# Reading a nanobody interface, one substitution at a time

The target is a Poribacteria protein containing an RNA polymerase sigma-70 region 2 domain. The modelled binding site spans several helices and nearby loops, mixing hydrophobic patches with charged side chains.

Target sequence: MVDNVSINRQFVEADDEEKACELLFNTYHKSVFAKIDGMMRNHSDPAVDAEDITQETFIQAFKERKTLREPEKLRGWLLTIATNLTLNEIRNAKRRRQTGNSPLESLDNPSIGESEAPFATSLAETDAEQAEAIRYLVRQLLCLLQGKDRKVAELKIEEAEIEEIAETVGPNVEAVQKRWERILKVLIPIGCNLDALMNCLPEEKDRWIMERYLDEQPLSKIAKAIVGISRSKVEETVKRVIKQWKKAAKENPTDPVSAMVSNER

Starting nanobody: EVQLVESGGGLVQPGGSLRLSCAASGFIFNLYSMSWVRQAPGKGLEWVATISRRGTDTDYVDSVKGRFTISRDNAKKSLYLQMNSLRAEDTAVYYCAKDSGKYYSFDSRGQGTLVTVSS

The predicted pose of the binder on its target:
Amino acid sequence: MVDNVSINRQFVEADDEEKACELLFNTYHKSVFAKIDGMMRNHSDPAVDAEDITQETFIQAFKERKTLREPEKLRGWLLTIATNLTLNEIRNAKRRRQTGNSPLESLDNPSIGESEAPFATSLAETDAEQAEAIRYLVRQLLCLLQGKDRKVAELKIEEAEIEEIAETVGPNVEAVQKRWERILKVLIPIGCNLDALMNCLPEEKDRWIMERYLDEQPLSKIAKAIVGISRSKVEETVKRVIKQWKKAAKENPTDPVSAMVSNER
Amino acid sequence: EVQLVESGGGLVQPGGSLRLSCAASGFIFNLYSMSWVRQAPGKGLEWVATISRRGTDTDYVDSVKGRFTISRDNAKKSLYLQMNSLRAEDTAVYYCAKDSGKYYSFDSRGQGTLVTVSS
């Protein structure tokens, strides 16, 4: 870890591009390749392979290195570049198979289940894109989870095998899978309806607190910004709102706002 | 498919102002931190400003602090950059960028909008 922080700083601050590229590649090549190879396993295209995307990842990272704000986050930043390039290649491979030449027959799709699963259908072109979109949504909403739910979600975001998750959190694979399904059944409706759920909060103070909490501000900082409120009261508000949102999402997953109105009785 | 469409650039004299806009689609806009990045002629990309997903936290590169203001409207799925007291060194193509989470990666897929500051 200490060596990686030093390497990250050298990369960001390097004047010698060739040395910086070599240092970054030697340090992170295995991690980047492993991520890309894992994503490509069921989506390979003979024209491009995992090593080609790996090389492009480092080329792109070097071009963008001055956009990295915090050197200690370089590894995660690099893996994100790798993920985006891989998703682009998976998408491009799908389009090549479908069009062959020109997209003369882009089907006007009939309205296929437009009122169901709108998140998955409207936001993702491929299964890989849908999986990454769900993983990203869960990552952004980790602040709504605690205890075993949070731990399972963290491990799923990092793509741990379900057997490894069961060994860490327990009690068994089936319980972990049911927990993950329950987490998604709650977080997806909340994420898809977040603005409406925020607007539904009856107290402006509650909305103000939740805006900052969702931006991951520490509870103590939120409390300091409001005259006469304690950290404990801010925490109580956050827990109450999260509990309400989770209940609403369970009761009406397609329209949790409607469940919120009913529950206010 | 993620789409980011920048607009509002143009030619302006030193000391002038411009307001850039970015229309976003293809992702849940209100879950993402958003950034502006820019590329001056012959230079690499430079980060300019970032706004948190709820808009409660902003950050700027030192050279634009006090002159530029980043904002967002989640209902309209739009990102803005108000640029005041423009200088010749602000001349660049400006890109709207989707942050890919806590790693601060940029996904700038738009064509950008050119800002030229010249007397």

All structures and outcomes here are computed, and none is confirmed by experiment. Numbering runs sequentially along each chain, without an antibody scheme. Each mutant is compared with the current lead, initially the starting nanobody.

## Around the three binding loops

Problem: What does Y104P, a proline in CDR3, do?

Solution: Predicted binding is essentially unchanged, so the current lead stays. Tyrosine only grazes target R69, E70 and W77, leaving little to lose, while proline rests against target T67.

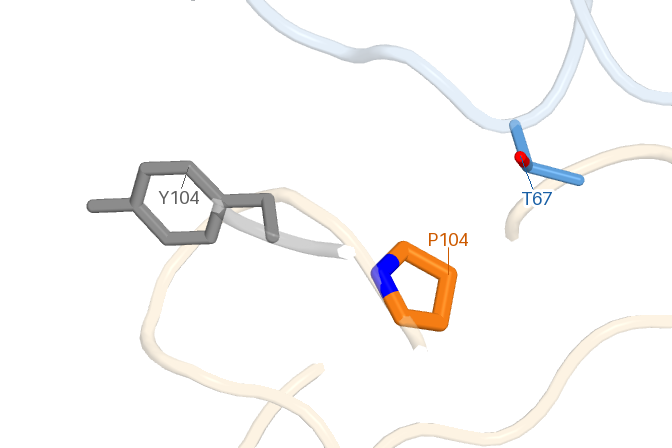
Y104P near target T67, with the old binder overlaid on the new pose, the old side chain gray, the new one orange and target residues blue. Here and below, any dashes link polar atoms that lie close in one sampled model; only those that persist from model to model count as bonds in the text.

Problem: How does L31F fare in CDR1?

Solution: It ranks far worse. Leucine sits against target L137, and the mutant cannot be placed reliably. A bulky, rigid ring may not fit this hydrophobic spot.

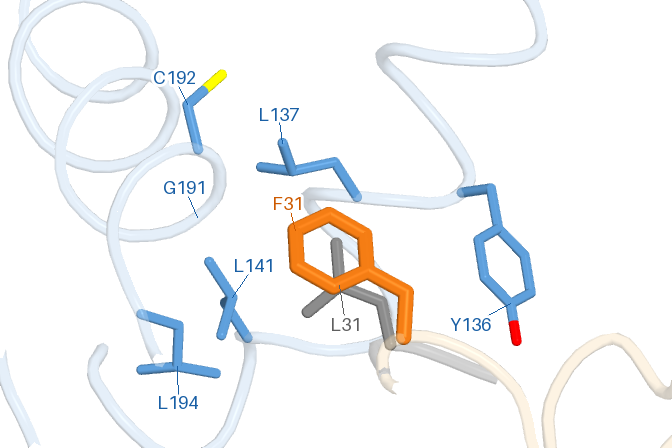
L31F among target Y136, L137, L141 and L194.

Problem: What follows when S100E adds a charge to CDR3?

Solution: Computed binding holds about level, and the substitution is left behind. Serine skims target T80 and Y136. Glutamate leans on Y136, and binder R109 gains a salt bridge to target E64, without net benefit.

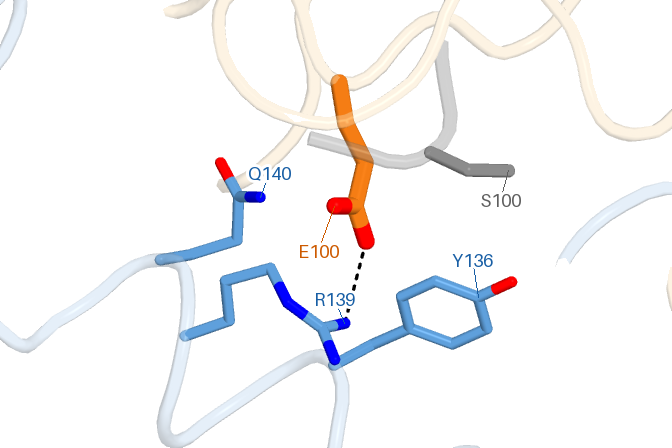
S100E near target Y136, R139 and Q140, with the old binder overlaid on the new pose.

Problem: And the same charge in CDR1, through N30E?

Solution: Predicted binding is much weaker. Asparagine hydrogen-bonds to target D195, so an acid here would probably be repelled. The mutant gives no trustworthy pose to check this against.

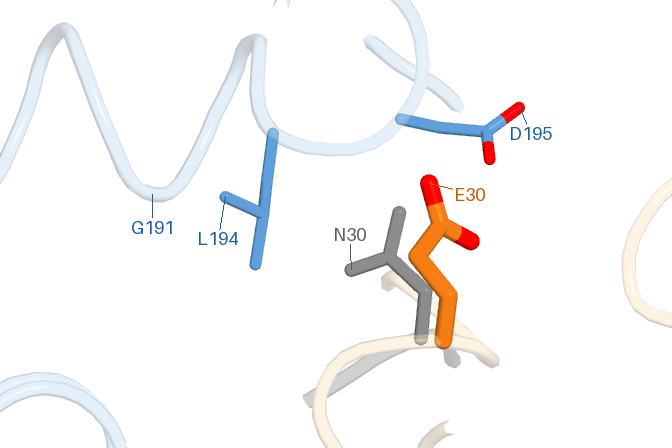
N30E beside target G191, L194 and D195.

Problem: What about S52N, a polar swap in CDR2?

Solution: Computed binding drops sharply, and the binder's placement becomes uncertain. Serine nestles against target D215 and hydrogen-bonds to it, perhaps leaving no room for a larger amide.

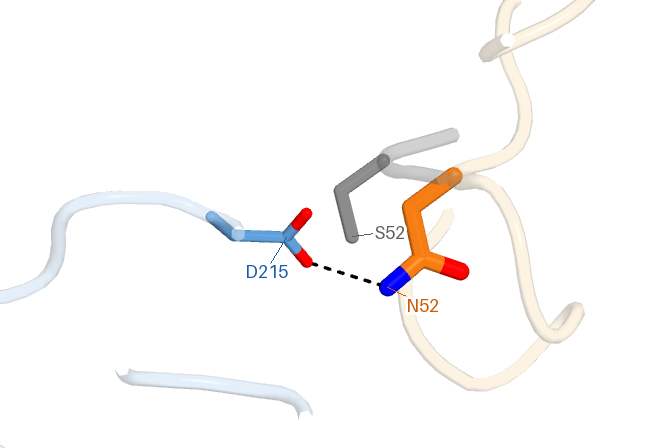
S52N beside target D215.

## CDR3 packing and the CDR2 tip

Problem: How does Y103L affect CDR3?

Solution: It is expected to hurt. Tyrosine covers target G76 and W77, while leucine keeps only G76. A broad ring seems to suit this helix surface better.

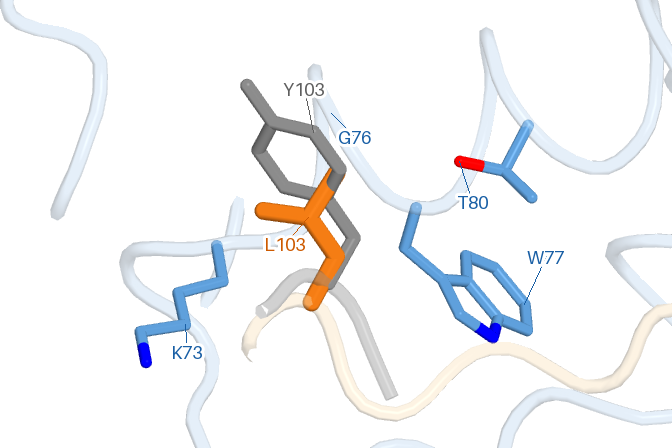
Y103L with target K73, G76, W77 and T80.

Problem: What happens when S100F puts a ring in CDR3?

Solution: Predicted binding is stronger, and this mutant becomes the current lead. Phenylalanine packs against both target T80 and Y136, which serine only brushes. Binder R109 also pairs with target E64, but it does so in the neutral S100E too, making the ring's packing the likelier cause.

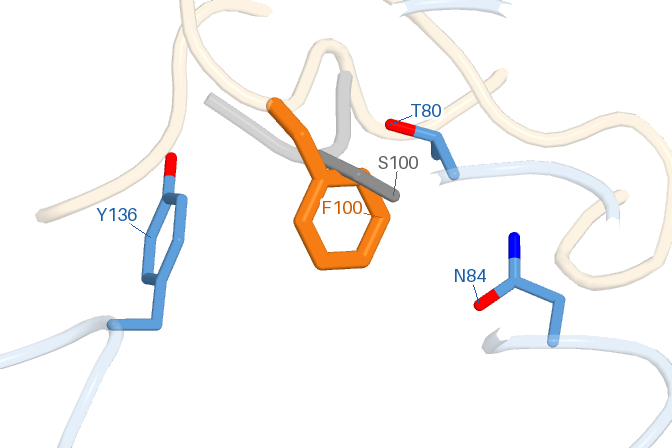
S100F with target T80, N84 and Y136.

Problem: How does R53T, a shorter side chain in CDR2, compare?

Solution: It ranks worse. Arginine hydrogen-bonds to the backbone of target Q140 and L214, whereas threonine bonds only to target D215. Lost reach may explain this, though binder Y103 also slips off target G76 and W77.

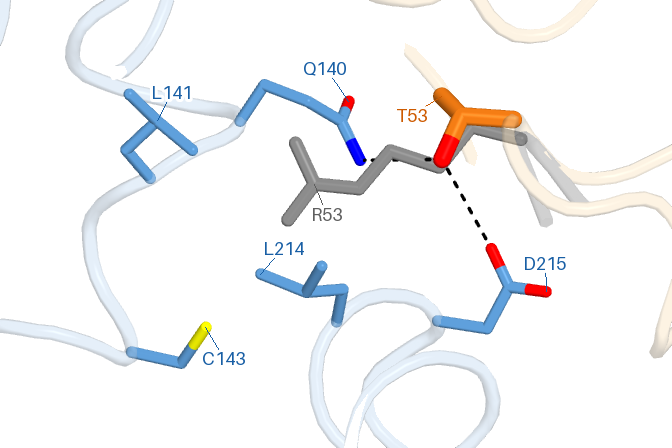
R53T near target Q140, L214 and D215.

Problem: What does F100N do to CDR3?

Solution: Predicted binding is reduced. Asparagine keeps target Y136 but loses target T80. Of the four residues tried here, only phenylalanine packs against both, which may be its advantage.

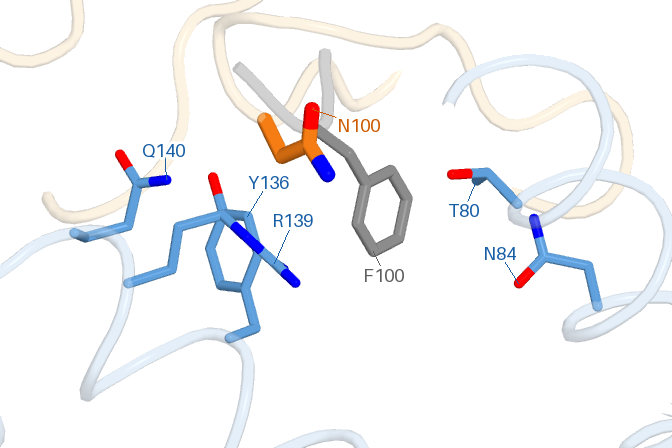
F100N with target T80, N84 and Y136.

## Charged positions in CDR3 and CDR2

Problem: What comes of D107T, which removes a charge late in CDR3?

Solution: Computed binding goes up, and the substitution joins S100F in the current lead. Aspartate touches target N84 and hydrogen-bonds to target N88, while threonine has no consistent partner, so local contacts do not explain the gain. The pose shifts, bringing binder L31 against target Q140, L141 and G191, which may contribute.

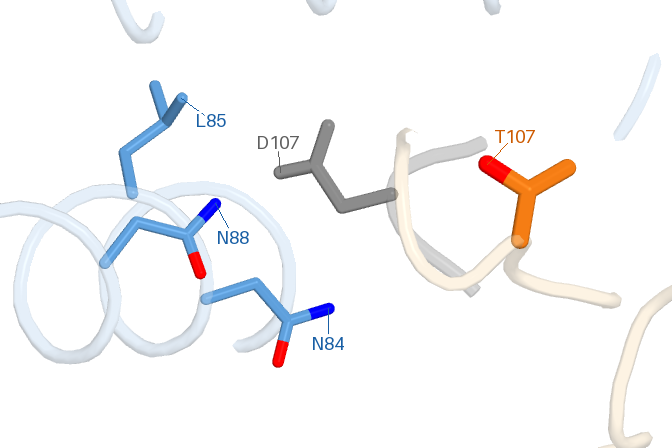
D107T near target N84, L85 and N88.

Problem: How does R54F, trading charge for a ring in CDR2, turn out?

Solution: Predicted binding is improved, and R54F is carried forward. Arginine's salt bridges to target D195 and E211 disappear. In a shifted pose, phenylalanine lies against target L194, M198, E211, L214 and D215. Burying this partly hydrophobic patch plausibly outweighs charge pairs that must compete with water.

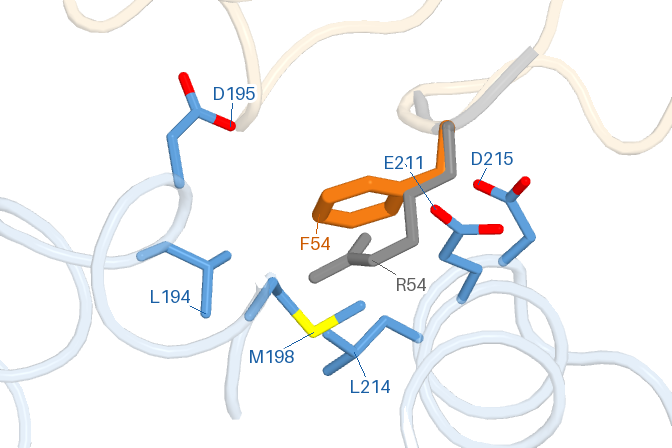
R54F among target L194, D195, M198, E211 and L214, with the old binder overlaid on the new pose.

Problem: What is the effect of K102H in CDR3?

Solution: It ranks about the same, so lysine stays. Histidine replaces a salt bridge to target E70 with a hydrogen bond and keeps the backbone pairing with target R69. It also eases the like-charge proximity to that arginine, so the effects may cancel.

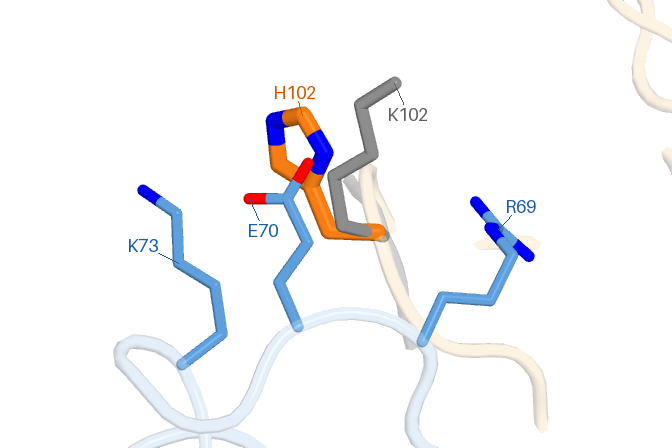
K102H with target R69, E70 and K73.

## CDR1 and the base of CDR3

Problem: How does CDR1 respond to L31P?

Solution: Predicted binding is far weaker. Leucine contacts target L137 and Q140, and its backbone hydrogen-bonds to the latter. Proline makes only glancing contact, and its constrained backbone may distort the loop.

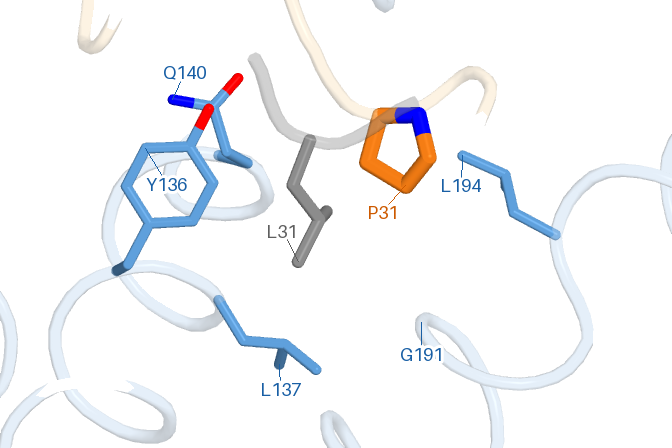
L31P near target L137, Q140, G191 and L194.

Problem: Where does S108R, at the base of CDR3, rank?

Solution: It ranks worse. Serine hardly meets target N84, while arginine brings a positive charge near target R91. Repulsion is a plausible cause, and binder K102 also loses its backbone pairing with target R69.

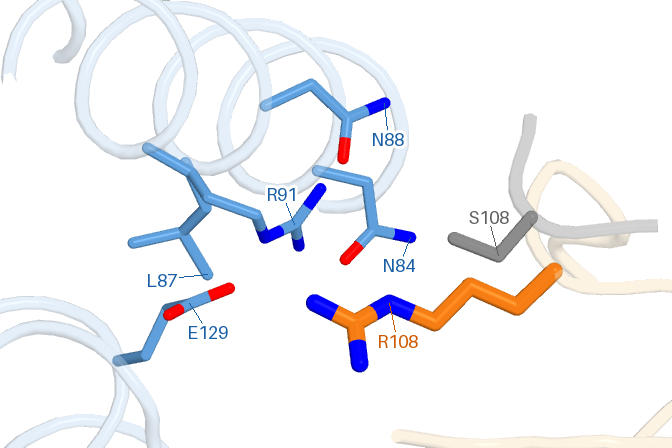
S108R near target N84, N88 and R91.

## Side chains along CDR2

Problem: What does R53Y do in CDR2?

Solution: Predicted binding is roughly unchanged, and arginine is retained. The pose shifts, and tyrosine trades arginine's bonds to the backbone of target Q140 and L214 for packing and a hydrogen bond with Q140, apparently an even exchange.

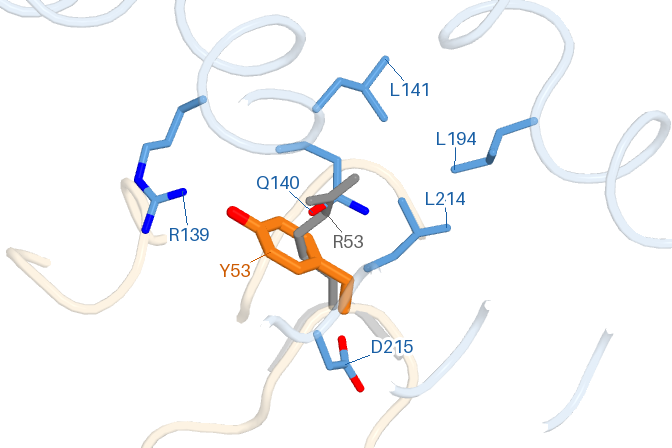
R53Y with target Q140, L214 and D215.

Problem: And R53G, at the same position?

Solution: Computed binding falls steeply. Glycine keeps its backbone hydrogen bond to target D215 but cannot reach target Q140 or L214, and it may loosen the loop. Alongside threonine and tyrosine, this suggests that reaching Q140 matters more than charge.

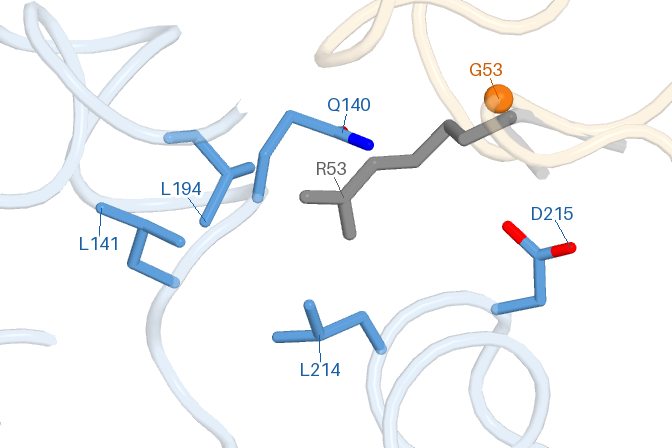
R53G with target Q140, L214 and D215.

Problem: How does S52R, a positive charge in CDR2, fare?

Solution: It is expected to hurt badly. Serine hydrogen-bonds to the side chain of target D215, whereas arginine bonds to its backbone, and binder N30 loses its packing against target L194. As with S52N, a small hydroxyl seems to fit best, even beside an acid that could attract arginine.

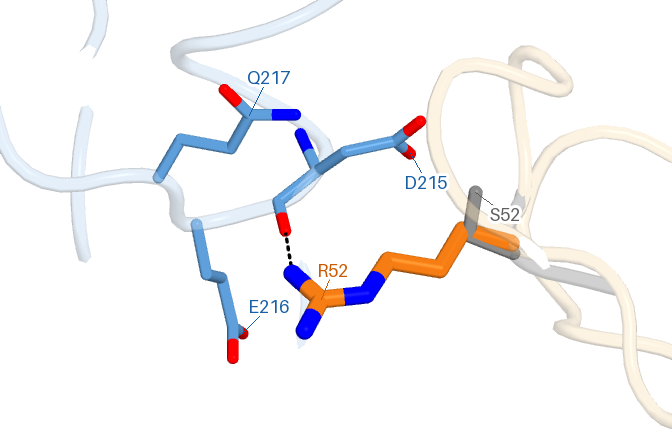
S52R beside target D215, E216 and Q217.

## The whole interface

The best design combines S100F, D107T and R54F. It ranks far better than the start, and its interface is predicted with confidence.

Final nanobody: EVQLVESGGGLVQPGGSLRLSCAASGFIFNLYSMSWVRQAPGKGLEWVATISRFGTDTDYVDSVKGRFTISRDNAKKSLYLQMNSLRAEDTAVYYCAKDFGKYYSFTSRGQGTLVTVSS

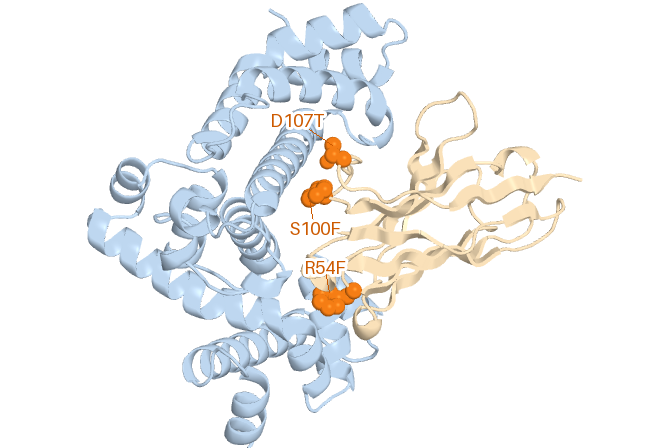
The final complex, with the target pale blue, the binder pale orange and the side chains changed by R54F, S100F and D107T as orange spheres.

In the binder's CDR1, the predictions favor a neutral hydrogen-bond donor at 30, facing target D195, and leucine at 31 against target L137. In CDR2, they favor a small serine at 52 for target D215, a side chain at 53 long enough to bond with target Q140, and phenylalanine at 54 over target L194, M198 and L214.

In CDR3, they favor aromatics at 100, spanning target T80 and Y136, and at 103, covering target G76 and W77. Neutral threonine outranks aspartate at 107, and in the final model it touches target Q60 and hydrogen-bonds to target N84. Binder positions 102 and 104 tolerate the one alternative each receives.

The predictions disfavor an acid at binder position 30, phenylalanine or proline at 31, larger residues at 52, short ones at 53, losing the rings at 100 or 103, and a positive charge at 108 near target R91.